The target is a kinase, or possibly one domain of it, from an unclassified Imperialibacter.

Target sequence: MMVIIAGLPGSGKTYLATRLAARLGAVHISSDRVRKTMGALGKYSPKDKLKVYSEMIKLTEKALRKGETVLVDATFYQQKVRDSFAELATELATPMAVIEVWTAEKLARQRVSKHRDDSEAGVETYERMKAEFEEIAGPHLRLESLDANINSMLSKSIEYINIRNETG

Starting binder sequence: QYVTLDELDRSLRRQFPNSKRAQRILRRRIRFAYANKGYQDGGKISRRRLRRIARNLIEFIYRKLGISFPPQ

The two are predicted to dock like this:
Amino acid sequence: MMVIIAGLPGSGKTYLATRLAARLGAVHISSDRVRKTMGALGKYSPKDKLKVYSEMIKLTEKALRKGETVLVDATFYQQKVRDSFAELATELATPMAVIEVWTAEKLARQRVSKHRDDSEAGVETYERMKAEFEEIAGPHLRLESLDANINSMLSKSIEYINIRNETG
Amino acid sequence: QYVTLDELDRSLRRQFPNSKRAQRILRRRIRFAYANKGYQDGGKISRRRLRRIARNLIEFIYRKLGISFPPQ
Repeated sequence: MMVIIAGLPGSGKTYLATRLAARLGAVHISSDRVRKTMGALGKYSPKDKLKVYSEMIKLTEKALRKGETVLVDATFYQQKVRDSFAELATELATPMAVIEVWTAEKLARQRVSKHRDDSEAGVETYERMKAEFEEIAGPHLRLESLDANINSMLSKSIEYINIRNETG
Repeated sequence: QYVTLDELDRSLRRQFPNSKRAQRILRRRIRFAYANKGYQDGGKISRRRLRRIARNLIEFIYRKLGISFPPQ
């Protein structure tokens, strides 16, 4: 099964994704971790971003062909990138779930600033991706991240994933 | 040659006429391919992609049944 976790920087998507992957026994593929492994930190050109997603697709396919559940964690702000993962899931005839994590702008900005001493760089990245984020039109679960609702988010995510993994 | 997922489903079920397990696996997996089509702009699945889906489904069924997939 393929599980897509999408959201803007500071949305709490990685916090959910880490816990959800552990609960599912899933392979967790994170864009931040893949970028680090490729030596691509600080490389955010359109071409560099496509290289990261291409590597994530390869890793996802390998794990799915082994019969593993894969949780793919990235911003997924472009429809064409989401389409590429959906194409893979279709070609493998594997169940797919899309979960979008969002949070209030003030909380997102606070979270982004907290992870970097240079809050201006983090906020600039947030504003750019928010402006460019293409609406998710297909079936998906949309979750609000709050300061104290991780258990609720996990329960809703697991319920939704179970529904998508069933044929009926 | 497959033109639709429905034709692919019917054709693949004929390849496993005596395996209830293979037919259950096939029916379930085809439903996921059909459901996942809704995430893709343009809507149609090309004949080339249908052939890839068919190959991947056959490989998956052979793996679940414990049968070696032909080394072609």

All structures and outcomes described here are computational predictions for the binding interface, not measurements.

Where F32→A/G38→E is made in the binder's second helix, predicted affinity climbs. A32 keeps the phenylalanine's contact with target T94 and P95 but no longer reaches N165. E38, replacing a glycine with no steady contact, rests against target P139 and forms a salt bridge with R164, while binder Y39 gains a hydrogen bond to the backbone of target M96. The charge pair is a plausible benefit, although either mutation could contribute. This variant becomes the baseline.

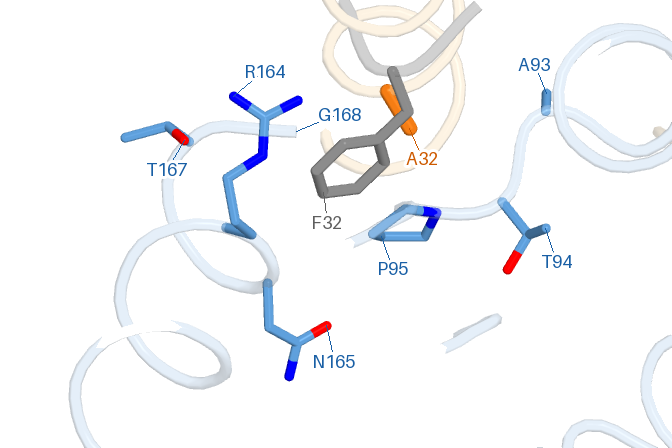
F32→A near target T94, P95 and N165, with the old side chain gray, the new one orange and target residues blue. The close-ups each come from a single predicted structure, whose polar contacts are dashed; the discussion ignores those that don't recur across predictions.

Against the target, the L57→W/E59→M variant is predicted to perform far worse than the baseline, and no reliable binding mode emerges. In the binder's third helix, L57 lies against target A93 and E59 pairs with target R65. Tryptophan may be too bulky for the first site, and methionine cannot supply the charge for the second.

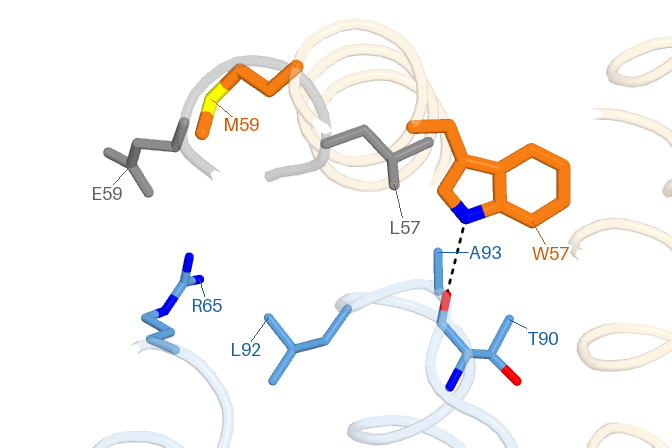
L57→W/E59→M with target R65, T90, L92 and A93.

Once R29→Q is introduced into the second helix, the modelled interaction weakens. The arginine hydrogen-bonds to the backbone of target L92 and lies along the loop residues A93 and T94. The shorter glutamine bonds to the A93 backbone instead and loses T94, which suggests that arginine's reach or charge matters here. R29 stays.

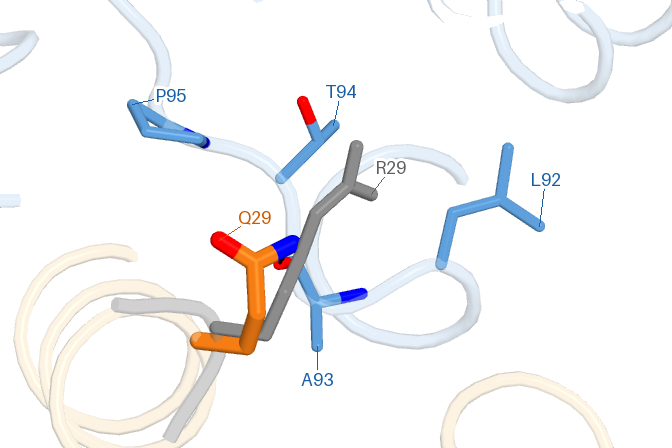
R29→Q beside target L92, A93 and T94.

With F60→Q/K64→Y, the binder's predicted affinity falls steeply. Q60 trades the phenylalanine's contact with target G67 for a hydrogen bond to the backbone of target L92, and Y64 lacks even the lysine's faint touch on G67. Binder R29 and Y39 also lose contacts, so the new bond apparently does not repay the wider disturbance.

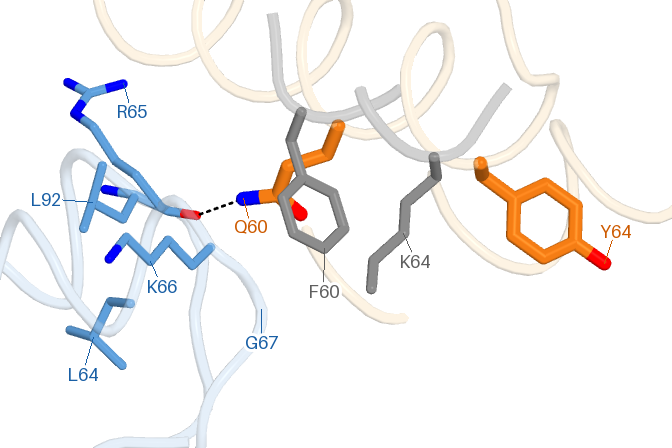
F60→Q/K64→Y near target R65, G67 and L92.

The R29→K/N36→D variant is expected to bind far less well than the baseline, and it cannot be placed on the target with confidence. In the baseline's second helix, N36 hydrogen-bonds to the backbone of target A89 and T94. Aspartate lacks the amide's donor group, and lysine keeps R29's charge without its broad hydrogen-bonding tip. Either loss could be responsible.

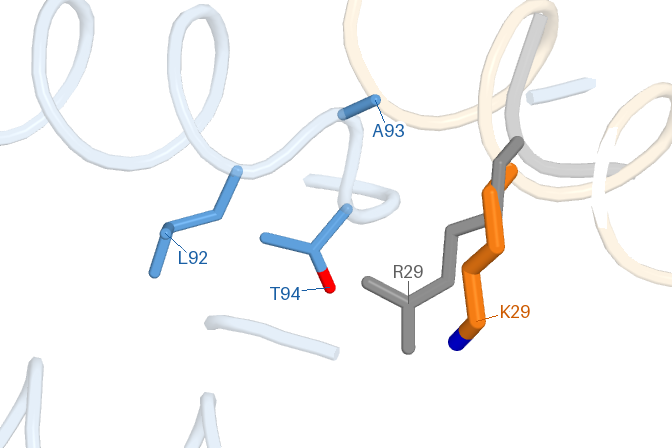
R29→K near target L92, A93 and T94, with the variant laid onto the earlier design's pose.

Once Q40→V/I53→L is introduced, the computed interaction weakens greatly. In the loop after the binder's second helix, V40 sits against target A86 and E87, which the glutamine only grazes. In the third helix, however, L53 leaves the isoleucine's place on target T90 and E91 and meets A93. That displacement may be the cost, though this step does not separate the mutations.

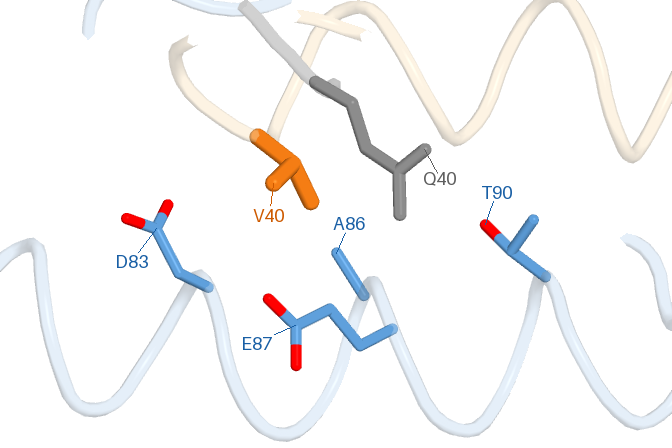
Q40→V with target A86, E87 and T90.

Where N56→R/F60→M is made, predicted affinity drops sharply. N56, in the third helix, hydrogen-bonds to target R65 and to the backbone of E91 while touching L92. Arginine gives up these contacts and puts a positive charge near R65, which probably repels it. M60 also loses the contact with target G67.

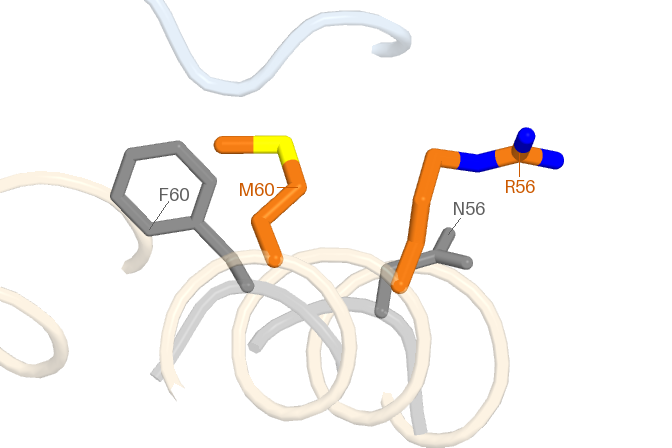
N56→R/F60→M, with the old binder laid onto the new pose and no target residue close enough to be drawn.

The N56→F variant is likewise predicted to perform far worse than the baseline. Phenylalanine still touches target L92 but cannot make the hydrogen bonds to R65 and E91, and binder R29 and A32 both lose target T94. Since this mutation stands alone and adds no charge, the site appears to need a small polar side chain.

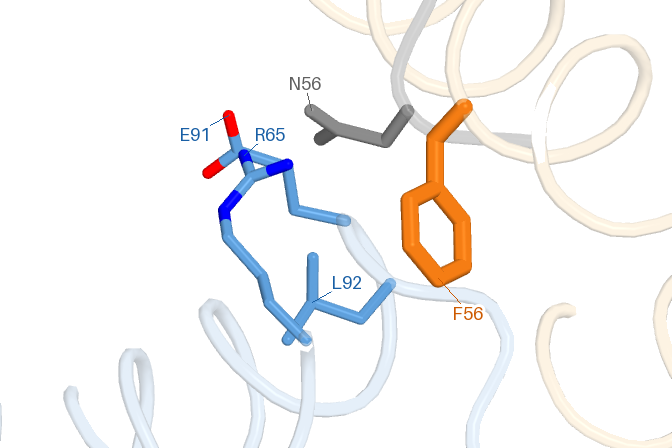
N56→F among target R65, E91 and L92.

Once N36→H/Q40→N is introduced, the modelled interaction persists at about the same strength. H36 keeps the hydrogen bond to the backbone of target T94 and lies against A89 and T90, while N40 only brushes T90. Histidine, which can donate a hydrogen bond, seems an adequate substitute in this pairing. With no clear gain, the baseline is unchanged.

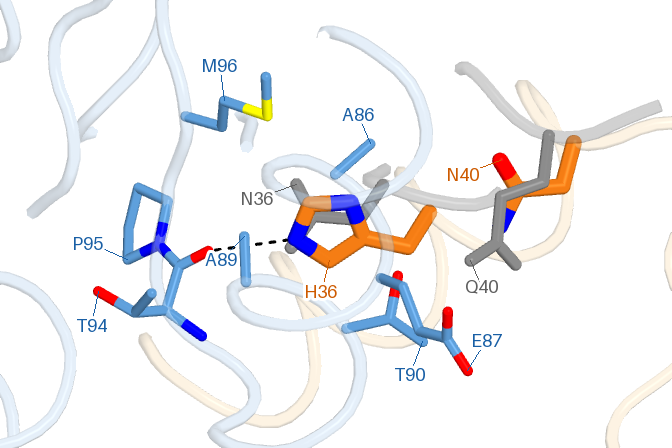
N36→H/Q40→N near target A86, A89, T90 and T94.

Where E38→F is made, the binder's expected affinity plunges. Phenylalanine holds neither the salt bridge to target R164 nor the contact with P139, and the neighbouring binder residue Y39 loses its hold on the target strand at M96 and V98. Glutamate may therefore help to seat Y39 as well as pairing with the arginine.

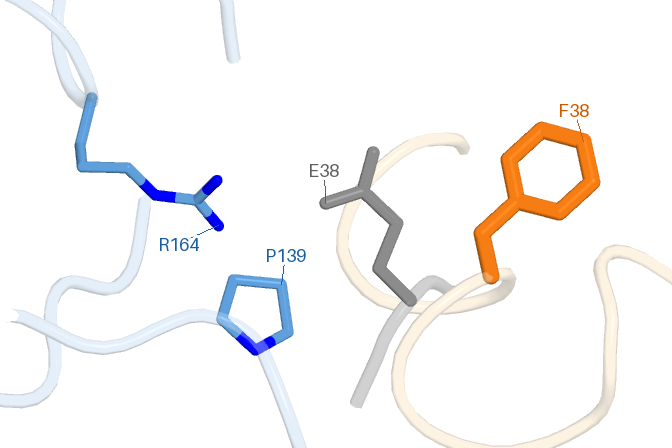
E38→F with target P139 and R164.

Against the target, the R29→L variant is predicted to fare far worse than the baseline, with no dependable docked arrangement. A leucine side chain cannot replace the arginine's hydrogen bond to the backbone of target L92. Glutamine, which still bonds to this stretch of backbone, costs less, so a donor seems important here.

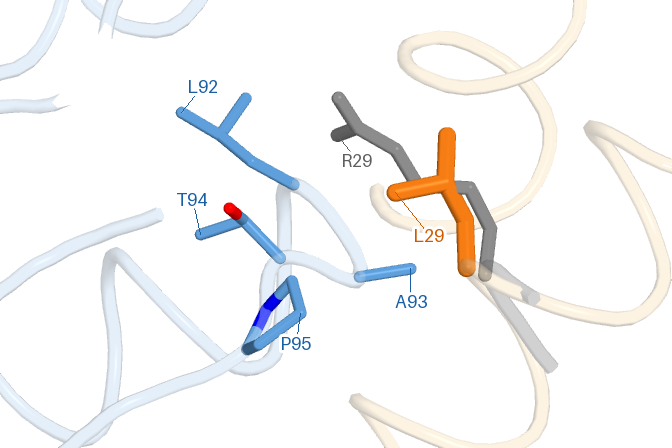
R29→L beside target L92, A93 and T94, with the variant laid onto the earlier design's pose.

With R29→L/N36→H, the computed interaction again weakens severely, and the binder's position is uncertain. Histidine at 36 is tolerated alongside N40, whereas L29 is damaging by itself. The simplest reading is that H36 cannot make up for the arginine's lost grip on target L92, A93 and T94.

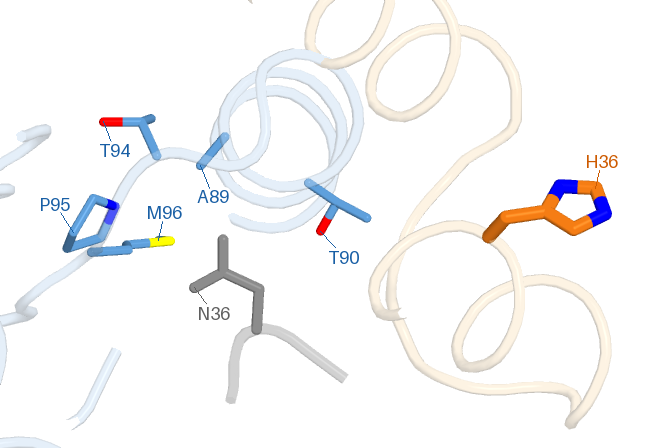
N36→H near target A89, T90 and T94, with the variant laid onto the earlier design's pose.

Where I53→H is made, predicted affinity falls a long way, and no trustworthy complex forms. The isoleucine lies against T90 and E91 on the target helix, and a flat, polar ring probably fits this spot poorly. Together with the displacement of L53, this suggests that shape matters as well as hydrophobicity.

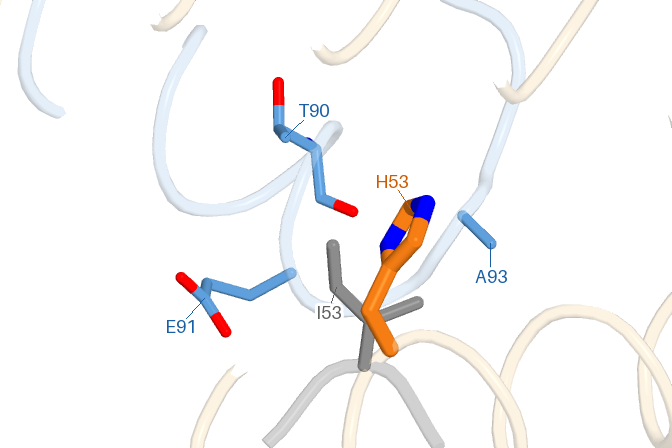
I53→H with target T90, E91 and A93.

The Q40→L/D41→P variant is predicted to outperform the baseline. L40 settles against target E87 and T90, where glutamine makes only glancing contact, and it can cover the nonpolar parts of those side chains. Neither aspartate nor proline at 41 has a steady target contact at this step, though proline may stiffen the binder's loop. The credit cannot be divided, and both mutations enter the baseline.

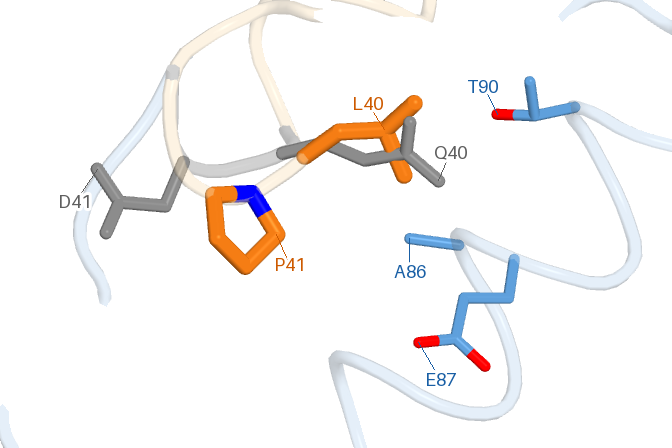
Q40→L/D41→P near target A86, E87 and T90.

Once R49→L is introduced into the third helix, the modelled interaction strengthens. The arginine touches target E91 and forms a salt bridge with it. Leucine gives up the charge pair but spreads across E87, T90 and E91, and binder R52 still pairs with E91. Covering this helical face appears to be worth more than the arginine's charge, and L49 is carried forward.

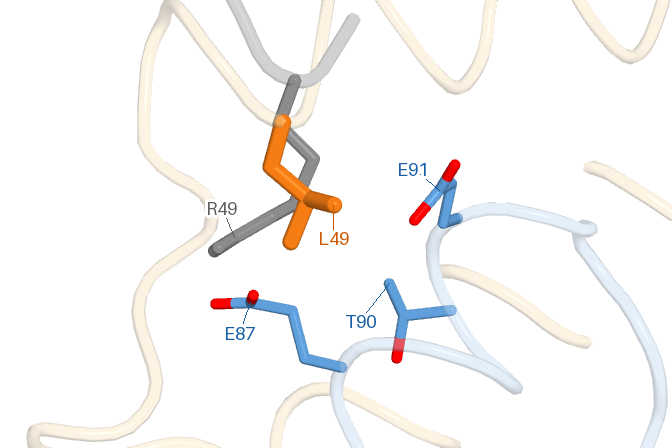
R49→L against target E87, T90 and E91.

Where R28→D/R52→H is made, expected affinity collapses, and the model finds no convincing placement. R28, in the second helix, hydrogen-bonds to target N165 and touches G168, while R52, in the third, supplies the remaining salt bridge to target E91. Both replacements are shorter and lack arginine's dependable positive charge, so either could undo the fit.

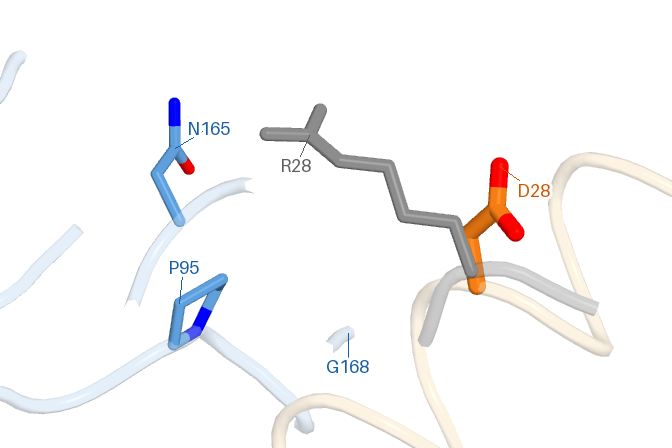
R28→D near target P95, N165 and G168, with the variant laid onto the earlier design's pose.

Against the target, the Q1→N/Q23→L variant is predicted to do far worse than the baseline. Neither position, at the binder's N-terminus or in its second helix, contacts the target steadily before or after. Yet the pose shifts, binder R28 loses its bond to target N165, and binder R31 leaves target G168. The local contacts do not explain why.

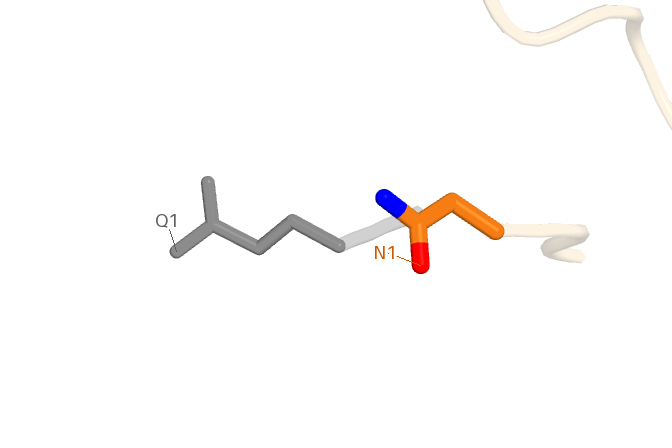
Q1→N, with the old binder laid onto the new pose and no target residue close enough to be drawn.

Once A33→M/N56→Y is introduced, the computed interaction weakens markedly. In the second helix, M33 only skims target T90, adding nothing evident over alanine. Y56, like phenylalanine before it, keeps contact with target L92 but loses the hydrogen bonds to R65 and the E91 backbone. That repeated loss is the likelier cause, although M33 may share the blame.

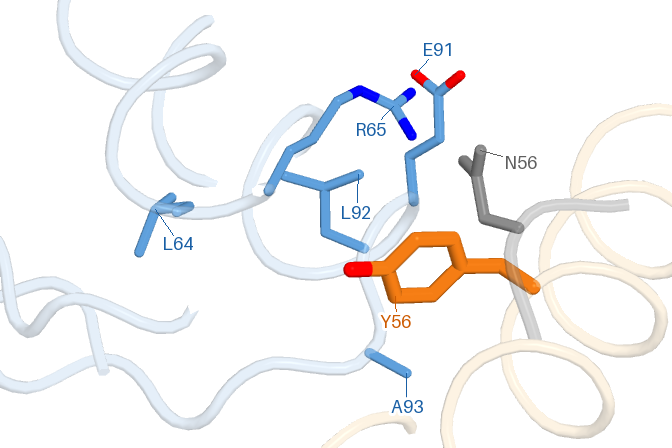
N56→Y with target R65, E91 and L92.

The best design carries F32→A/G38→E/Q40→L/D41→P/R49→L. It is predicted to bind far better than the starting design, and its interface is modelled with confidence.

Final binder sequence: QYVTLDELDRSLRRQFPNSKRAQRILRRRIRAAYANKEYLPGGKISRRLLRRIARNLIEFIYRKLGISFPPQ

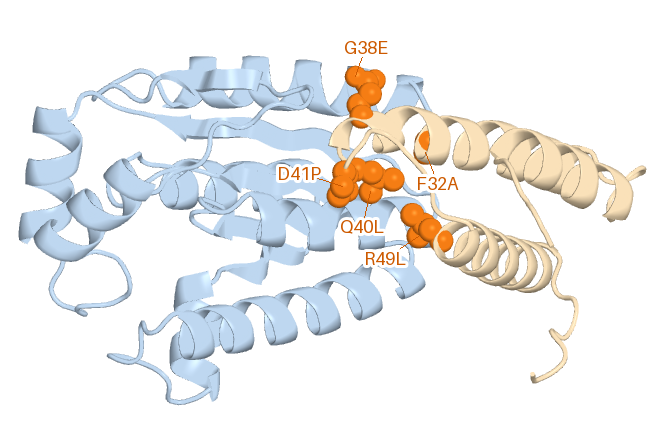
The whole final complex, with the target pale blue, the binder pale orange and the side chains that differ from the start shown as orange spheres.

For this target, the predictions favor nonpolar cover over the helical face formed by E87, T90 and E91, supplied by binder L40, L49 and I53. Hydrogen-bonding side chains surround that patch. Binder position 29 does best with arginine, which reaches the backbone of target L92, and position 56 with asparagine, which links target R65 to the E91 backbone. Position 36 seems to need a donor for the backbone of target T94, either asparagine or possibly histidine.

Further along, a small alanine suffices at binder position 32 against target T94 and P95. Binder Y39, never itself varied, spans target M96, V98, P139 and R164. Glutamate is strongly preferred to phenylalanine beside it at 38, although in the final model it retains only the P139 contact and not the salt bridge. Binder R28, R52 and L57 are worth keeping, with the caution that each was changed only as part of a pair.

The predictions argue against large side chains at binder position 56, leucine at 29 and histidine at 53. They also give no reason to preserve every salt bridge, since leucine improves on arginine at 49, or to assume that mutations away from the interface are harmless.